# Mutations in an antibody Fv directed at chorismate mutase/prephenate dehydratase

This site on the bifunctional chorismate mutase/prephenate dehydratase of Enterobacteriaceae mixes proline and aromatic rings with glutamines, serines and exposed backbone. A binder must cover the nonpolar surfaces while finding hydrogen-bond partners for the polar groups it buries. All structures and binding effects described here are computed, not measured.

Target sequence: METGQADYAVVPIENTSSGAINDVYDLLQHTSLSIVGEMTLTIDHCLLVSGTTDLSTINTVYSHPQPFQQCSKFLNRYPHWKIEYTESTSAAMEKVAQAKSPHVAALGSEAGGTLYGLQVLERIEANQRQNFTRFVVLRT

Starting Fv: VH: EVKLQESGPSLVKPSQTLSLTCSVTGDVEDEPYWSWIRQFPGNRLEYMGFVDFRGQSKYNPSLKSRISITRDTSKNQYYLDLNSVTTEDTAVYYCANYDGEYWGQGTTVTVSS VL: DIELTQSPATLSVTPGNSVSISCRASQSLTDGSGQNFLFWYQQKSHESPRLLIKYASELESGIPSRFSGSGSGTDFTLSINSVETEDLAVYFCQQSKNWPVTFGGGTKLEIK

Predicted starting complex, target first:
């Protein structure tokens, strides 16, 4: 997407699975583009609710096993919350949107929550297993 | 180094309960989910279920009333019980973590009279 | 259940050449954040499966860089650049987008 000021590109250079992405490094060494920035992105998990509520009011969280597995350290701080599995994160978000209860939440992405009209109550840092990707910002 | 090892009988008679143990050693902090997966003759893989960090289990609907997956966190052991087996339950049985990073060697179980 | 269809069922390749293996899902494996819940495994004869690729494109630690994954939605590809003799195996895709977790039928790679 061009802005009319300068053209920018965001290119991954490292991730937790493979470390340095050597093909990108090779490309950068042979390009006239300038590196003007850097960013790091982690996996996005949010506690999503249908309306005004708070953490003390929640008693049930819906999601697919994967987000629960990735957020188990956070969830262990709230052992009184019920963990209810759904067949997908979309199913969990739909269930919360339809319930319209201050007592229930879904665990999933912010983008998914927006699609179902849900609000972010809490952003959750996943259990750290080196799940990140580093990016560089390039300019012409 | 993480190591998973399945143990249990290699031969089970029809209608009996198949009971397997997965013993996990090594540094597995923050591995909250442990799974059982089986591979039939002809290579087809079936995900049987898992036990989560709260000791709750979730099972493949194809197995629902016959399967139990439990754990003993003090021993780092994870158990599979499969009731009322038939010859169609003959397979190689694996334990693994949910993300599939660690797999046991597998144990072959034959169901036969 | 989400059905995964792999093609081809068997490949035969000369070492040094490149191959691609397809996995097609009966439903999208991409969630609202754009994450793909598609995984690739290698299984050599008489061994357990070995994780190669996570989330469609993330190479697992310790896996040679000649392996790569791509795709989104319902269509995914495992690529092996410059195949080596030790790559003789069956390759499986697996989804964890929807419960229950399911696997593809496998693709046998033969080295000639």
């Amino acid at each position: 997407m061009e802005t009319g000021q300068a053209d920018y590109a965001v290119v991954p250079i490292e991730n937790t699975s493979s470390g340095a992405i050597n093909d990108v490094y090779d490309l950068l060494q042979h390009t006239s583009l300038s590196i003007v920035g850097e960013m790091t992105l982690t996996i996005d998990h949010c506690l999503l609710v249908s309306g005004t509520t708070d953490l003390s009011t929640i008693n049930t969280v819906y999601s697919h096993p994967q987000p629960f597995q990735q957020c188990s350290k956070f969830l262990n701080r709230y052992p009184h919350w019920k963990i209810e599995y759904t067949e997908s994160t979309s199913a969990a978000m739909e269930k919360v949107a339809q319930a319209k209860s201050p007592h229930v939440a879904a665990l999933g992405s912010e983008a998914g929550g927006t699609l179902y009209g849900l609000q972010v109550l809490e952003r959750i840092e996943a259990n750290q297993r080196q799940n990140f990707t580093r990016f560089v910002v390039l300019r012409t | 180094e993480v190591k998973l090892q399945e143990s249990g009988p290699s031969l089970v008679k029809p209608s009996q309960t198949l009971s397997l143990t997965c013993s996990v050693t090594g540094d597995v902090e923050d591995e909250p989910y442990w799974s059982w997966i089986r591979q039939f003759p002809g290579n087809r893989l079936e995900y049987m279920g898992f036990v989560d960090f709260r000791g709750q289990s979730k099972y493949n609907p194809s197995l629902k009333s016959r399967i139990s997956i439990t754990r003993d966190t003090s021993k780092n052991q994870y158990y599979l019980d499969l009731n009322s087996v038939t010859t169609e339950d003959t397979a190689v049985y694996y334990c693994a973590n949910y993300d599939g990073e660690y797999w046991g060697q597998g144990t072959t179980v034959t169901v036969s009279s | 259940d989400i059905e995964l269809t792999q093609s081809p069922a068997t490949l035969s390749v000369t070492p040094g050449n490149s191959v691609s293996i397809s996995c097609r899902a009966s439903q999208s494996l991409t969630d609202g954040s754009g994450q793909n819940f598609l995984f690739w495994y290698q299984q050599k004869s008489h061994e357990s499966p070995r994780l190669l690729i996570k989330y469609a494109s993330e190479l697992e630690s310790g896996i040679p860089s000649r392996f790569s994954g791509s795709g989104s939605g319902t269509d995914f590809t495992l690529s092996i650049n410059s195949v080596e003799t030790e790559d003789l195996a069956v390759y499986f895709c697996q989804q964890s987008k929807n419960w229950p977790v399911t696997f593809g039928g496998g693709t046998k790679l033969e080295i000639k």

HC and LC mark the binder's heavy and light chains, and residues without a prefix belong to the target. Numbering is sequential along each chain. Each mutant is made from, and compared with, the working design, meaning the best so far.

1. HC D52Y replaces a CDR-H2 aspartate that rests against Tyr85 and hydrogen-bonds to it. With this mutation, the modelled complex seems more loosely bound. The tyrosine reaches Phe68 and Ile83 and bonds to the Phe68 backbone, but both this position and HC Tyr33 lose their hydrogen bonds to Tyr85, which probably outweighs the gains.

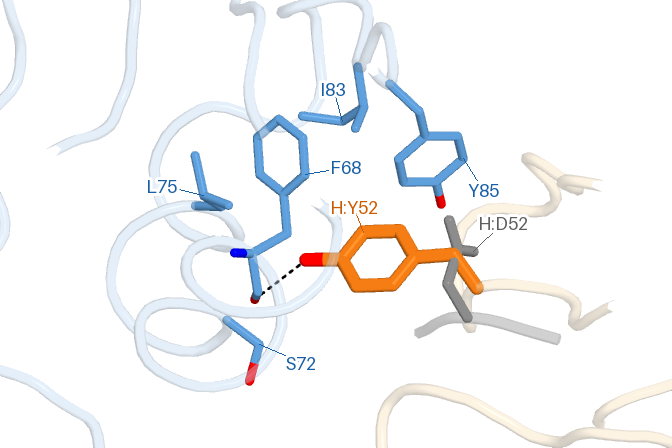
HC D52Y, with the old side chain gray, the new one orange, and target residues including Phe68, Ile83 and Tyr85 blue. The close-ups each come from a single predicted structure, whose polar contacts are dashed; the text goes by what most predictions agree on, which may be fewer bonds.

2. HC F50Y adds a hydroxyl to a ring lying against Pro65 and Tyr85. Set against the working design, this mutant is a weaker predicted binder. The new ring only grazes both residues, the pose shifts, and LC Trp99 loses its backbone bond to Glu87. The hydroxyl may fit poorly in this nonpolar contact.

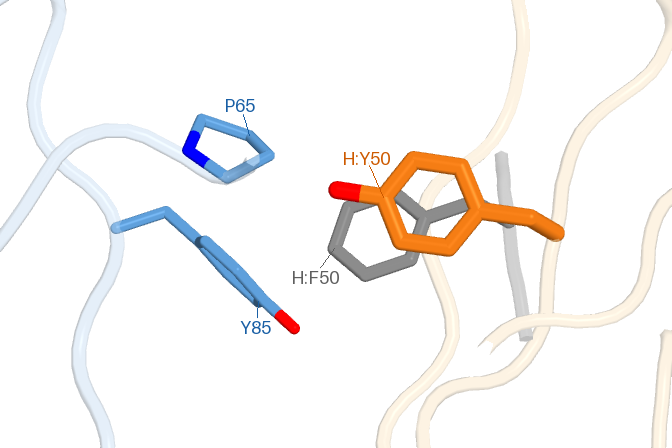
HC F50Y beside Pro65 and Tyr85.

3. HC K58Y replaces a CDR-H2 lysine that leans on Tyr85. The mutant is predicted to bind better and becomes the working design. The tyrosine covers Pro65 as well as Tyr85, and its flat face likely suits these rings better than a flexible, charged chain does.

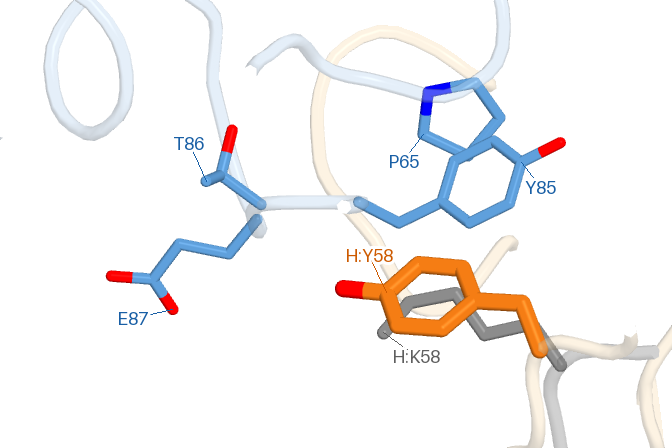
HC K58Y with Pro65, Tyr85, Thr86 and Glu87.

4. HC Y98W enlarges a CDR-H3 ring that contacts Pro65 and Gln69. It is expected to leave affinity essentially intact and is not kept. Tryptophan preserves both contacts and adds packing and a hydrogen bond at Gln66, which may only repay the cost of removing water from that amide.

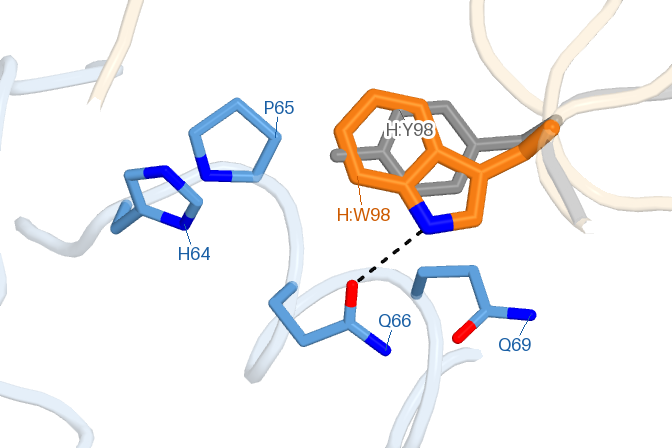
HC Y98W with His64, Pro65, Gln66 and Gln69.

5. HC Y33L/LC N98I alters both chains. HC Tyr33 touches Pro65, Phe68, Gln69 and Tyr85, bonding to Tyr85 and the backbone of Pro65 and Gln69, while LC Asn98 only brushes His64, Glu87 and Ser88. The pair helps predicted binding and is carried forward. Leucine retains just the packing against Pro65 and Gln69, and isoleucine stays as peripheral as the asparagine. These contacts do not explain the gain, and neither mutation can be credited alone.

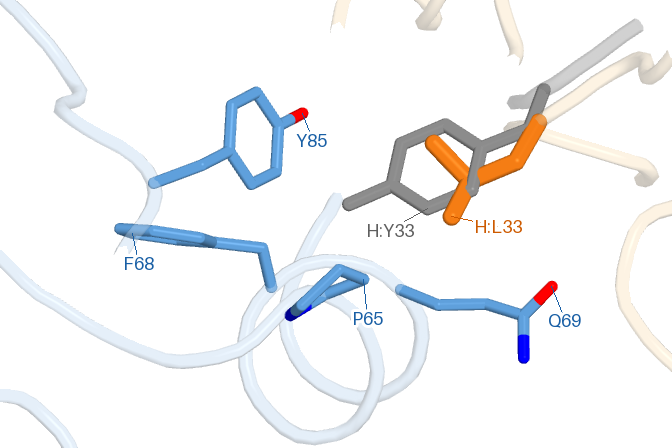
HC Y33L with Pro65, Phe68, Gln69 and Tyr85.

6. Consider HC F50Y/F53M, which changes the ring on Pro65 and Tyr85 and another spanning Ser72, Leu75, Asn76 and Ile83. Relative to the working design, predicted affinity is greatly lowered. No reliable pose emerges, so new contacts cannot be assigned. HC F50Y, unfavorable earlier, plausibly contributes.

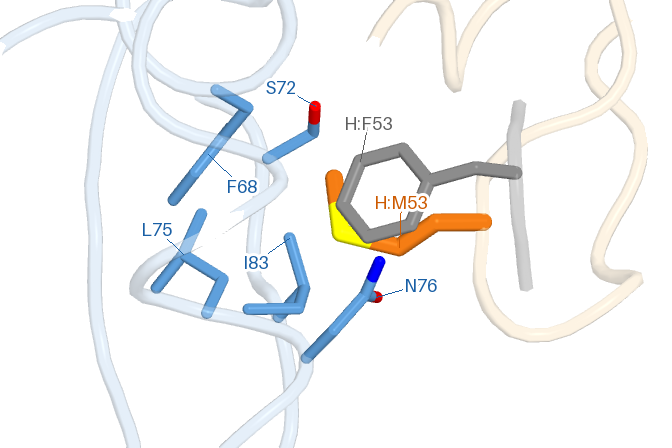
HC F53M with Phe68, Ser72, Leu75, Asn76 and Ile83.

7. HC F53M alone removes the ring spanning Ser72, Leu75, Asn76 and Ile83. The modelled complex seems more loosely bound. Methionine keeps Ser72 and finds Phe68 but leaves the others, suggesting that a narrow chain cannot cover this patch as a ring does.

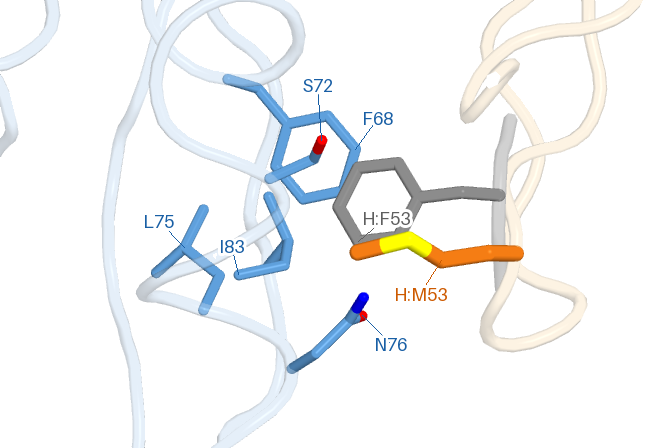
HC F53M among Phe68, Ser72, Leu75, Asn76 and Ile83.

8. LC G32V/S33D changes two CDR-L1 residues that make no lasting contact with the target. Set against the working design, the mutant is a stronger predicted binder and takes its place. Valine meets Ala111 and Leu115 on a helix, and aspartate hydrogen-bonds to Ser109. Extending the interface probably explains the gain, although each mutation's share is unknown.

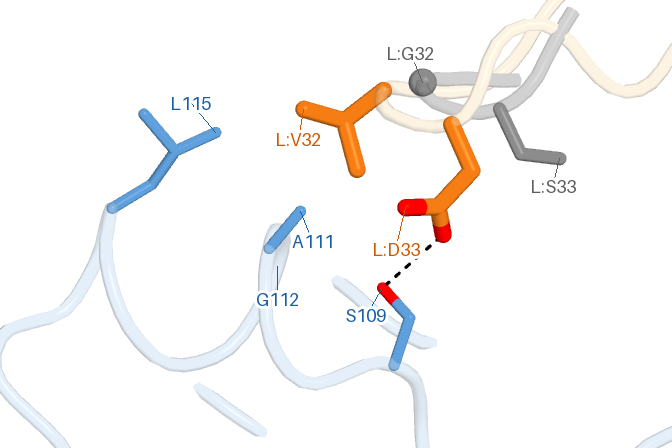
LC G32V/S33D with Ser109, Ala111, Gly112 and Leu115.

9. HC Y98W/LC K97F replaces the tyrosine on Pro65 and Gln69 and a CDR-L3 lysine whose backbone bonds to His64. This mutant is computed to bind about as well and is set aside. Tryptophan adds contact with His64 and Gln66, bonding to the latter. Phenylalanine loses the backbone bond and only skims His64, Glu87 and Ser88. Neither change appears to matter much.

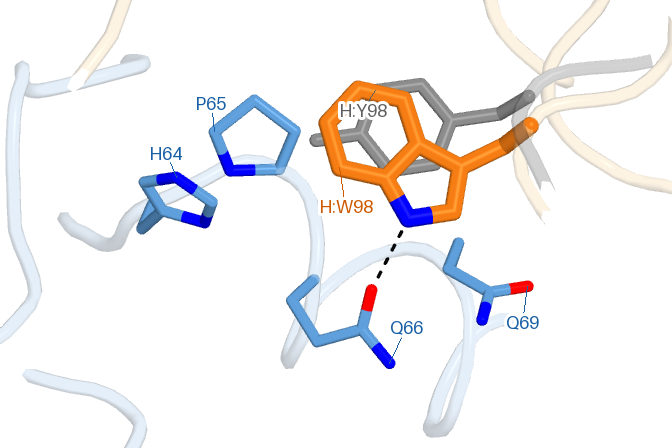
HC Y98W beside His64, Pro65, Gln66 and Gln69.

10. HC Y58K/LC Y55I removes two tyrosines. HC Tyr58 covers Pro65 and Tyr85 and now bonds to the Glu87 backbone, while LC Tyr55 bonds to Gln66. The pair is expected to lower affinity sharply. Lysine touches only Tyr85, and isoleucine finds no stable partner. Undoing the favorable HC K58Y likely accounts for part of the drop, and the lost Gln66 bond may add to it.

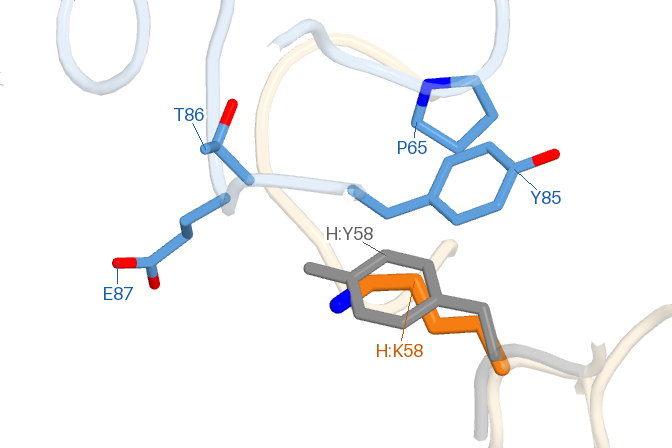
HC Y58K with Pro65, Tyr85, Thr86 and Glu87.

11. HC Y98W/E101D enlarges the ring on Pro65 and Gln69 and shortens a CDR-H3 glutamate that has no regular target partner. It makes little difference to predicted binding and is not retained. Tryptophan again adds His64 and Gln66, with a hydrogen bond to the latter. Aspartate keeps the charge and stays out of contact, which may be why it is tolerated.

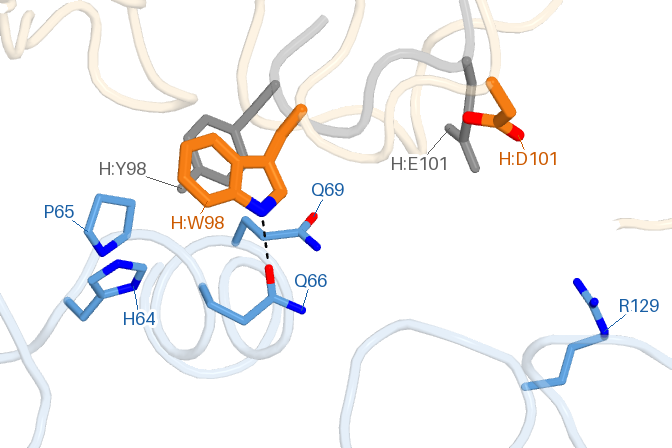
HC Y98W/E101D with His64, Pro65, Gln66, Gln69 and Arg129.

12. Consider HC E101D/LC K97F, which changes that same glutamate and the lysine whose backbone bonds to His64. Computed affinity is neither appreciably raised nor lowered, and the working design stands. Aspartate remains unengaged, phenylalanine gives up the His64 bond, and LC Trp99 gains contact with Pro65. The bond may contribute little, or the new packing may offset its loss.

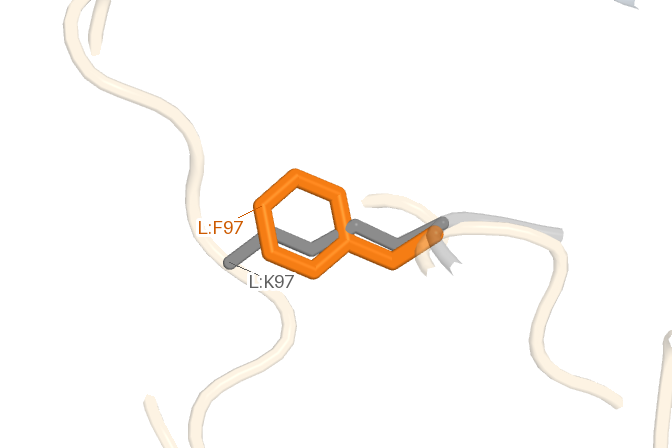
LC K97F, with no target residue near enough to draw.

13. HC F53I/Y98F replaces the ring over Ser72, Leu75, Asn76 and Ile83 and strips the hydroxyl from the ring on Pro65 and Gln69. With both mutations, the modelled complex seems more loosely bound. The binder shifts, and isoleucine scarcely reaches Asn76, whereas HC Phe98 keeps the tyrosine's contacts and adds Gln66. Loss of HC Phe53 is the likelier cause, given the methionine result, though this mutant does not isolate it.

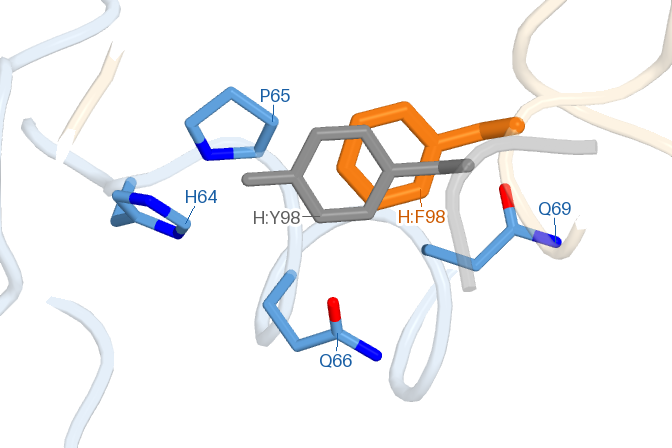
HC Y98F with His64, Pro65, Gln66 and Gln69.

14. HC D52I puts a branched hydrocarbon in place of the aspartate that contacts and bonds to Tyr85. The mutant is predicted to bind far worse. Isoleucine lies against Ile83 instead, and in the altered pose HC Tyr58 leaves Pro65 and HC Tyr98 leaves Gln69. Together with HC D52Y, this suggests that a small polar partner for Tyr85 helps organize the surrounding contacts.

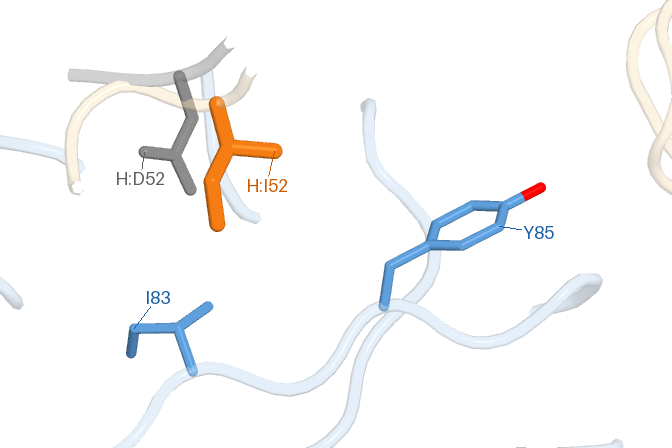
HC D52I with Ile83 and Tyr85.

15. HC Y98R exchanges the ring on Pro65 and Gln69 for a long, positively charged side chain. Predicted binding is far worse. Arginine holds only Pro65, the binder moves, and HC Pro32 loses Gln69 and Ser72. Since tryptophan is tolerated here, the likely problem is the missing aromatic face, the added charge, or both.

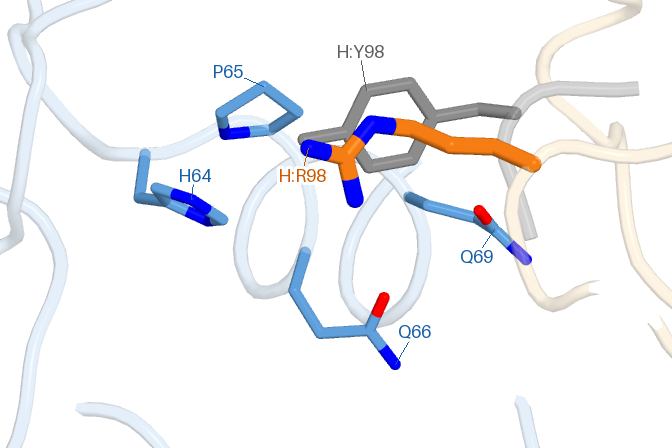
HC Y98R with His64, Pro65, Gln66 and Gln69.

The best design overall is mutant 8, which carries HC Y33L/K58Y and LC G32V/S33D/N98I. It is predicted to bind far better than the starting Fv, and its interface is modelled with confidence.

Final sequence: VH: EVKLQESGPSLVKPSQTLSLTCSVTGDVEDEPLWSWIRQFPGNRLEYMGFVDFRGQSYYNPSLKSRISITRDTSKNQYYLDLNSVTTEDTAVYYCANYDGEYWGQGTTVTVSS VL: DIELTQSPATLSVTPGNSVSISCRASQSLTDVDGQNFLFWYQQKSHESPRLLIKYASELESGIPSRFSGSGSGTDFTLSINSVETEDLAVYFCQQSKIWPVTFGGGTKLEIK

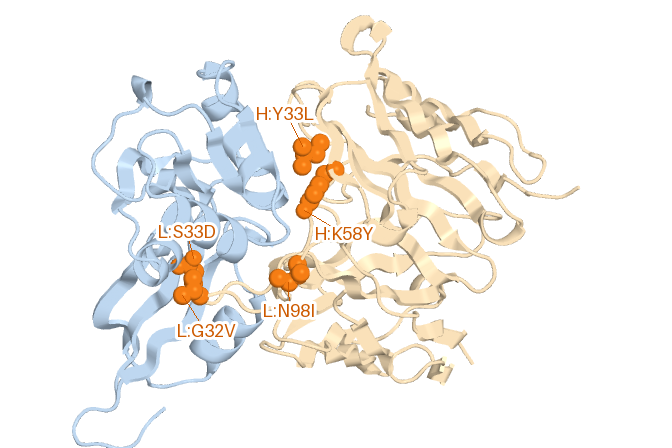
The final complex, with the target pale blue, the binder pale orange and the mutated side chains as orange spheres.

The predictions favor nonpolar cover around Pro65 and Tyr85, supplied by phenylalanine at HC 50, tyrosine at HC 58, and tyrosine or tryptophan at HC 98. They also favor aspartate at HC 52 to bond with Tyr85, and phenylalanine at HC 53 to span Ser72, Leu75, Asn76 and Ile83. Leucine at HC 33 is favored together with isoleucine at LC 98. Valine at LC 32 and aspartate at LC 33 jointly extend the interface to Ala111, Leu115 and Ser109. LC Tyr55 seems worth keeping for Gln66, although it is never changed alone.

The predictions disfavor a hydroxyl at HC 50, bulky or nonpolar replacements at HC 52, nonaromatic chains at HC 53, and positive charge at HC 58 or HC 98. Extra contacts alone, as with HC Trp98, do not ensure higher predicted affinity.